# Mutations in a nanobody designed against a Maricaulis Rap1a domain-containing protein

Target, a Rap1a immunity protein domain-containing protein from Maricaulis: MPAPALLASLLFVQPVTAGFSEDPAQASIWLQQACRIQQVGYSGGVPVDHTEFCTCFDRNLREASTDDVYRVFALGSQGAVREQGLIEDWESARDTAAAEAGAMAPEVQASFTTILQSSLMACMNFSFQGE

Starting nanobody, numbered sequentially like the target: QVQLVESGGGSVQPGESLRLSCQASGRISGDVEAAWYRQAPGKQRELVARIRGDGSTDYGDSAWGRFTISRDNTRNTVYLQMTSLNVEDTAVYYCNGVFTFDPAPFIELGYWGRGTQVTVSS

Predicted complex (target, then binder):
Amino acid sequence: MPAPALLASLLFVQPVTAGFSEDPAQASIWLQQACRIQQVGYSGGVPVDHTEFCTCFDRNLREASTDDVYRVFALGSQGAVREQGLIEDWESARDTAAAEAGAMAPEVQASFTTILQSSLMACMNFSFQGE
Amino acid sequence: QVQLVESGGGSVQPGESLRLSCQASGRISGDVEAAWYRQAPGKQRELVARIRGDGSTDYGDSAWGRFTISRDNTRNTVYLQMTSLNVEDTAVYYCNGVFTFDPAPFIELGYWGRGTQVTVSS
Repeated sequence: MPAPALLASLLFVQPVTAGFSEDPAQASIWLQQACRIQQVGYSGGVPVDHTEFCTCFDRNLREASTDDVYRVFALGSQGAVREQGLIEDWESARDTAAAEAGAMAPEVQASFTTILQSSLMACMNFSFQGE
Repeated sequence: QVQLVESGGGSVQPGESLRLSCQASGRISGDVEAAWYRQAPGKQRELVARIRGDGSTDYGDSAWGRFTISRDNTRNTVYLQMTSLNVEDTAVYYCNGVFTFDPAPFIELGYWGRGTQVTVSS
């Protein structure tokens, strides 16, 4: 197993879109799955208990985001849940999210926190309360 | 965007020490962790040291007992102090930073520096 294969792998990892779907429907699946995992960590229960909240959150993110911003949120969310997510190579997902975000205009990047905050707040009425 | 810049690499003799620095710049939000990785020719990139936001650390097997990762938050800089260097430590050393956004860490973004060469030869 010669070293050139590892160098070739690094070259193939460089393209930001080569390893991940660009379909917004797939991004929605990634976002909602990661959301449910994170909500179990915050509020308890099991993932299905968080379906209403995470459906609302995903819808709000999709409505507030261009396709490229939404994709960054989806890949970054899989990076945040790591081994628990749907993307096996979650480190590449968060690296790709960072590279794609970095290619955006500064004002777009500055809007990420506001989009995330507003979308969370819009959906608090659907929050699961375990105890 | 976040940019990570490594410095402090160079050529040294076995037994000598080096201190690597990784300075982060740009719009930094929530700091999740920072790490040093290295890649020698013909080998896979491997973890050298990691420091988390709470200050806890992990070390790779090759670094244990010889290398120390530390952070200076006032300078947005992570250091790798390397001692007792030997020829097997020759590699490009990469800084990795992982960041998130307030108020909740729903996403993580991973950033890499371009690397700094460390060469240990007699």

No laboratory measurement is involved: every structure and outcome below is a computed prediction.

## 1. D31L

The predicted affinity conferred by D31L falls far below that of the baseline, here the starting design. The binder's D31, in CDR1, has no stable target contact, so no lost interaction explains why the mutant cannot be placed reliably. The mutation is discarded.

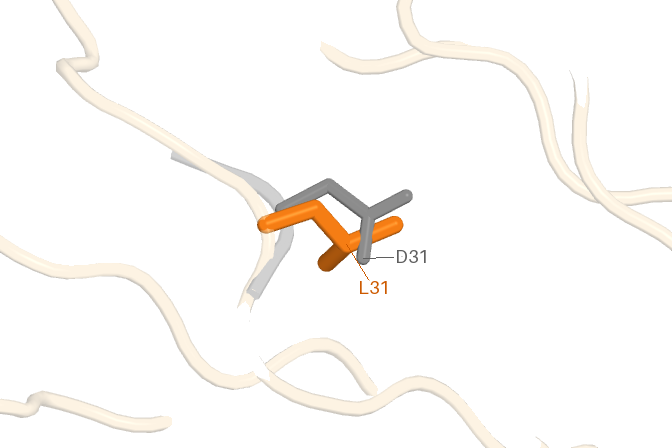
D31L, with no target residue near enough to draw; close-ups show old side chains in gray, new ones in orange and target residues in blue. In every panel, a dashed line is a polar contact in that particular model; the discussion ignores those that don't recur across predictions.

## 2. I28T/F99Y/G110S

Against the target, I28T/F99Y/G110S makes for a much better predicted binder and becomes the baseline. Binder positions 28 (CDR1) and 99 (CDR3) make no lasting contact before or after. In CDR3, S110 keeps glycine's backbone hydrogen bond to target R94, rests against R94 and D95, and adds a hydrogen bond to D95. A small hydroxyl suits this charged helical surface, although serine's contribution is not isolated.

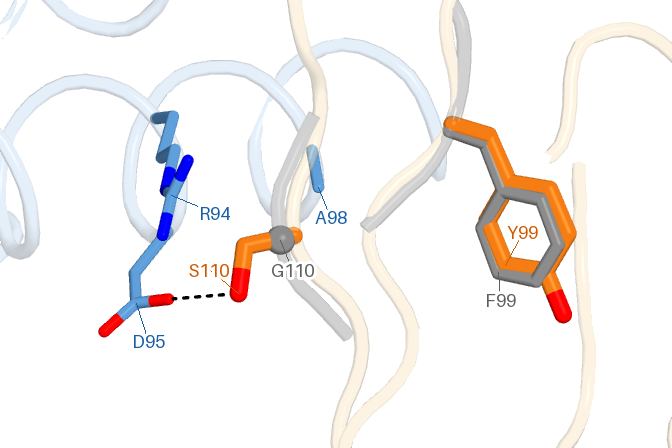
G110S and F99Y, with target R94, D95 and A98.

## 3. V98Y

Relative to the baseline, V98Y greatly weakens the modelled association and is dropped. In CDR3, V98 lies against target R94. Tyrosine adds hydrogen bonds to the R94 backbone and D95 and reaches A98, but the binder shifts. Its R50 gains a salt bridge to target D95, while its E33 loses one to R82 and CDR3's hydrophobic contacts rearrange. The ring is probably too bulky for the original arrangement.

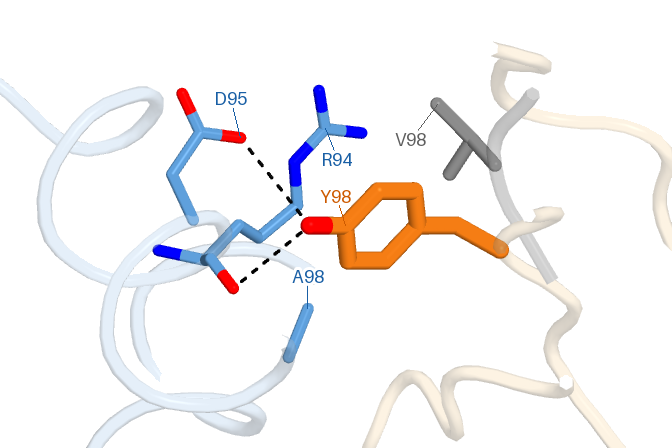
V98Y, with target R94, D95 and A98.

## 4. Y111I

The affinity computed for Y111I trails the baseline's by a wide margin, so tyrosine stays. This CDR3 ring covers target A98, whereas the isoleucine mutant has no dependable placement. A shorter, branched side chain may be a poor substitute for that flat surface.

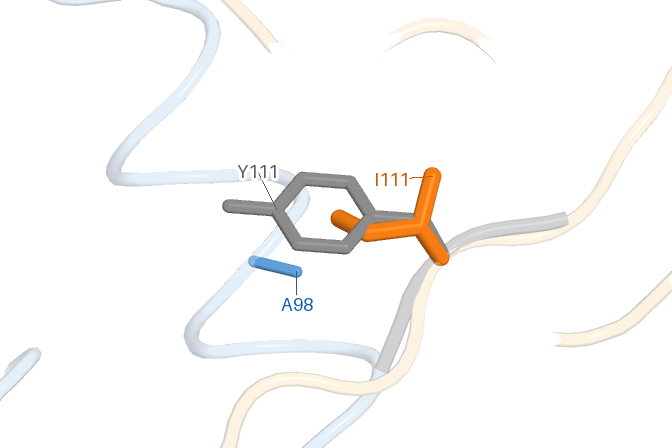
Y111I laid onto the baseline's pose, with target A98.

## 5. F106L

F106L makes for a worse predicted binder and is not retained. F106, in CDR3, nestles among target L31, C35, Q38, F57, S77 and L116. Leucine preserves the backbone hydrogen bond to Q38 but leans only on L116 and L120, suggesting that it underfills this largely hydrophobic pocket.

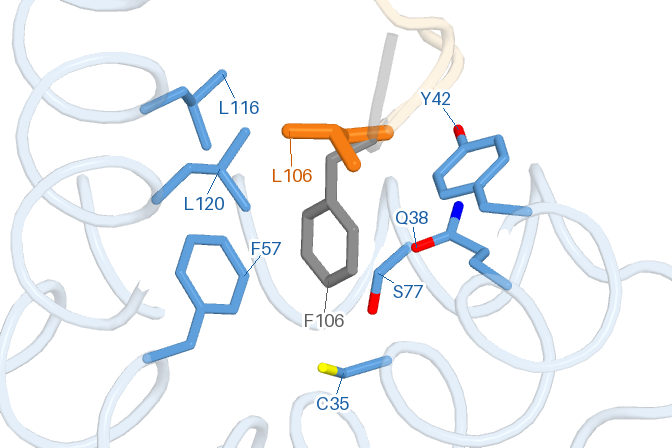
F106L, with target residues including C35, Q38, F57, L116 and L120.

## 6. P103G

P103G strengthens the modelled association and joins the baseline. The CDR3 proline sits against target Q117; glycine only grazes Q117 and L120, while the binder's F101 gains contact with target T113. Removing the rigid ring may let the loop settle more favorably.

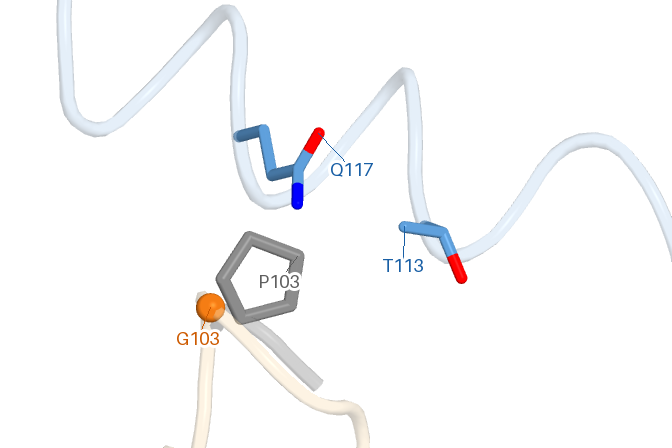
P103G, with target T113 and Q117.

## 7. F101Y/D102K/F106Y

The expected affinity conferred by F101Y/D102K/F106Y, all in CDR3, lies far below the baseline's, and none is kept. Y101 retains target F112 but loses T113 and L116, and K102 loses aspartate's backbone hydrogen bond to Q117. Y106 still bonds to Q38 but trades F57 and L120 for packing against Q38 and A80. The binder shifts, bringing its P105 against target C35 and F57. Hydroxyls may suit these hydrophobic sites poorly, but no single mutation can be blamed.

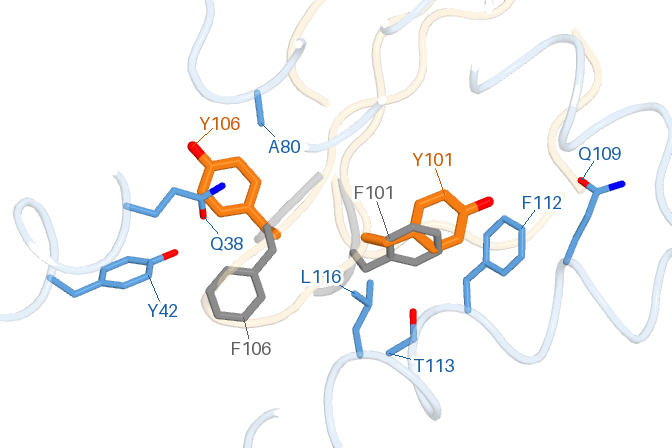
F106Y and F101Y, with target residues including Q38, Y42, A80 and F112.

## 8. D31L

On the present baseline, D31L makes for a better predicted binder and is carried forward. Neither aspartate nor leucine holds a target contact, and the binder's F106 loses its contact with target Y42, so the contacts do not explain the gain. The contrast with mutant 1 suggests that this mutation's effect depends on the rest of the sequence.

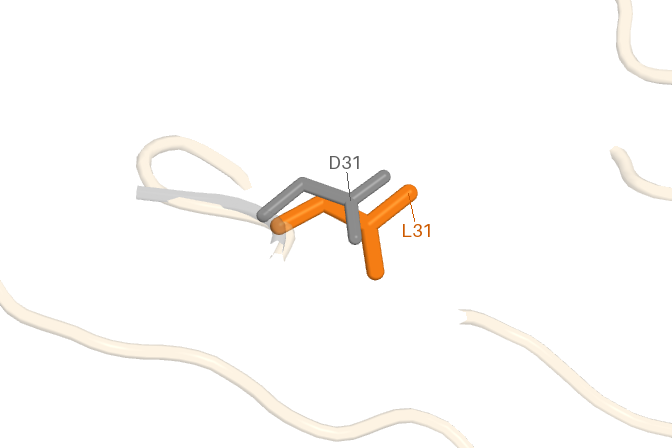
D31L, with no target residue within drawing range.

## 9. F106T

Relative to the baseline, F106T weakens the computed association and is set aside. Threonine keeps the backbone hydrogen bond to target Q38 but gives up the ring's contact with F57. As with leucine, the backbone bond apparently cannot compensate for an underfilled pocket.

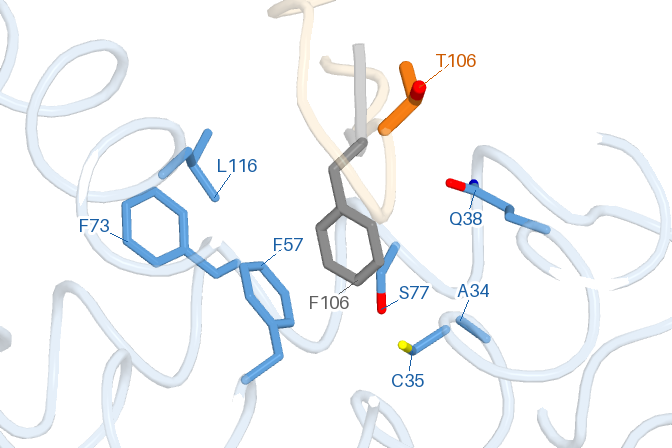
F106T, with target residues including C35, Q38 and F57.

## 10. I107Y

The predicted affinity conferred by I107Y falls well short of the baseline's, so isoleucine remains. In CDR3, I107 fits against target F73, G76 and S77. Tyrosine keeps S77 but exchanges the other two for target L31 and F57, while the binder's A104 leaves target L116. The helical surface around G76 seems better matched to a compact aliphatic group.

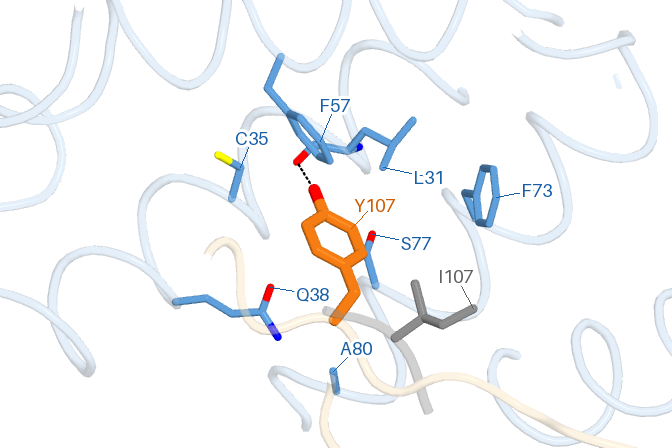
I107Y, with target residues including L31, F57, F73 and S77.

## 11. G103V

G103V makes for a worse modelled binder and is rejected. Where glycine merely brushes target Q117, valine lies against T113 and Q117, and the binder's I107 gains target L116. Both valine and proline touch more here yet fare worse than glycine, which suggests that backbone freedom matters more than contact.

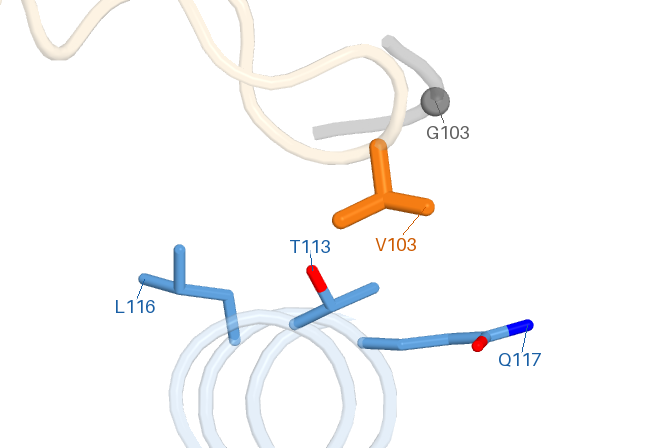
G103V, with target T113, L116 and Q117.

## 12. V32D/E33Y/S110K

V32D/E33Y/S110K sharply weakens the predicted association, and the baseline stands. No reliable complex emerges. In CDR1, V32 only skims target R82, but E33 forms salt bridges to R82 and R94 that tyrosine cannot make. Lysine at binder position 110 also replaces the serine bonded to target D95 and puts a positive charge near R94. Any of these changes could contribute.

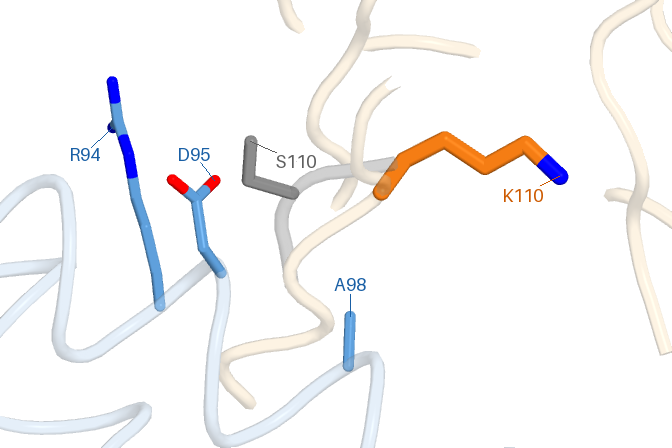
S110K laid onto the baseline's pose, with target R94, D95 and A98.

## 13. V98Y

The affinity expected with V98Y again trails the baseline's by far, and valine is kept. Valine still rests on target R94, while this time the tyrosine mutant has no trustworthy placement. Together with mutant 3, this points to limited room beside that arginine.

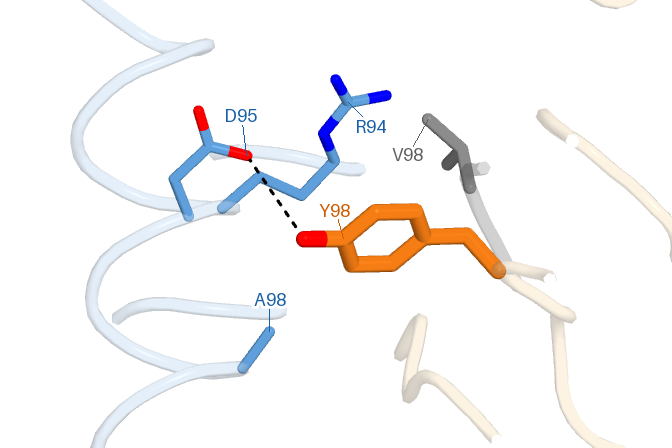
V98Y, with target R94, D95 and A98.

## 14. F106W

F106W makes for a much worse predicted binder and is discarded. Tryptophan contacts target Q38, F57 and L120, but the backbone hydrogen bond to Q38 disappears. The larger ring probably displaces the backbone; with leucine and threonine also disfavored, the pocket appears sized for phenylalanine.

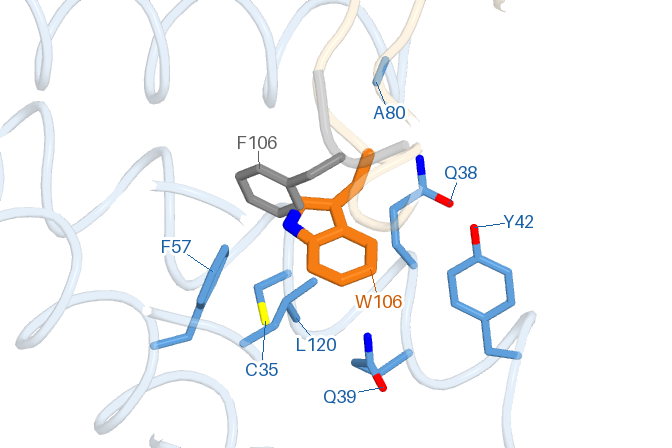
F106W, with target residues including Q38, Y42, F57 and L120.

## 15. D102S/L109I/S110L

Relative to the baseline, D102S/L109I/S110L greatly weakens the computed association and is not adopted. The position of this CDR3 mutant on the target is uncertain. In the baseline, D102 only just reaches target T113 and Q117, L109 covers A97 and A98, and S110 bonds to D95. Leucine lacks serine's hydroxyl and isoleucine branches closer to the backbone, but the effects cannot be separated.

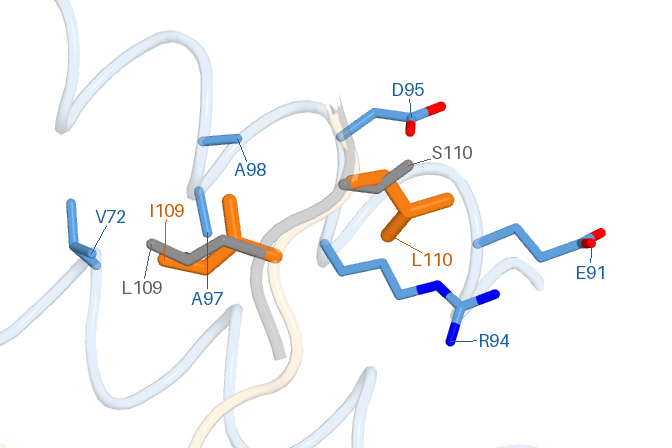
S110L and L109I laid onto the baseline's pose, with target residues including R94, D95, A97 and A98.

## 16. E33D

The modelled affinity conferred by E33D is far below the baseline's, so glutamate stays. Aspartate keeps the charge but loses both salt bridges to target R82 and R94, presumably because it is one methylene too short. New contacts from the binder's D102 to target Q117 and I107 to L116 do not compensate.

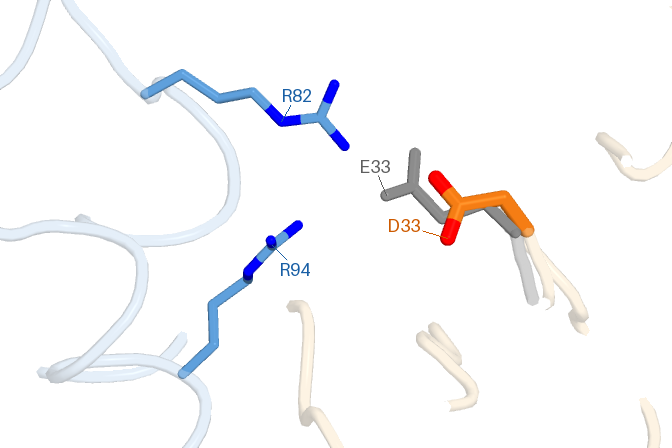
E33D, with target R82 and R94.

## What the target favors

The best design is mutant 8, which carries I28T/D31L/F99Y/P103G/G110S and is predicted to bind far better than the start, with a confidently modelled interface.

Final sequence: QVQLVESGGGSVQPGESLRLSCQASGRTSGLVEAAWYRQAPGKQRELVARIRGDGSTDYGDSAWGRFTISRDNTRNTVYLQMTSLNVEDTAVYYCNGVYTFDGAPFIELSYWGRGTQVTVSS

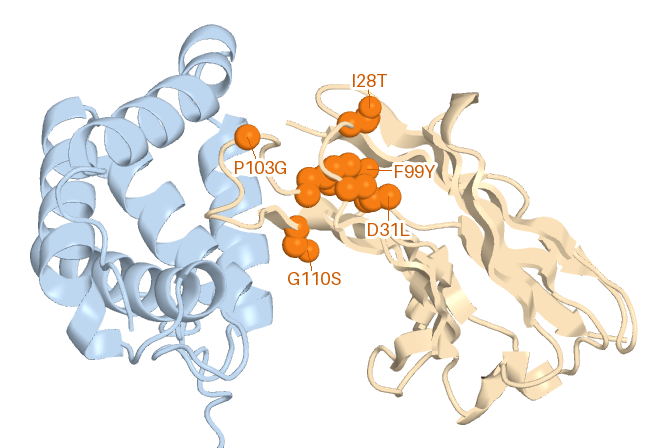
The final complex, with the target in pale blue, the binder in pale orange and side chains that differ from the start as orange spheres.

The predictions favor an interface carried mainly by CDR3, with hydrophobic side chains of closely matched size. On the binder, that means phenylalanine at 106 against target F57, with its backbone bonded to Q38, isoleucine at 107 over F73, G76 and S77, valine at 98 beside R94, and tyrosine at 111 over A98. The binder's F101, A104 and L109 cover target F112, L116 and A97 with A98, respectively, though none is tested alone.

Target R82 and R94 call for acids long enough to reach them, supplied by the binder's E33 and the unmutated E108. Target D95 takes hydrogen bonds from the binder's S110 and framework W112. Glycine is preferred at binder position 103, while the benefit of leucine at 31 depends on context.

The predictions disfavor tyrosine at binder positions 98 and 107, smaller or larger replacements at 106, isoleucine at 111, proline or valine at 103, and a shortened acid at 33. Extra contacts offer little predicted benefit when they displace existing ones.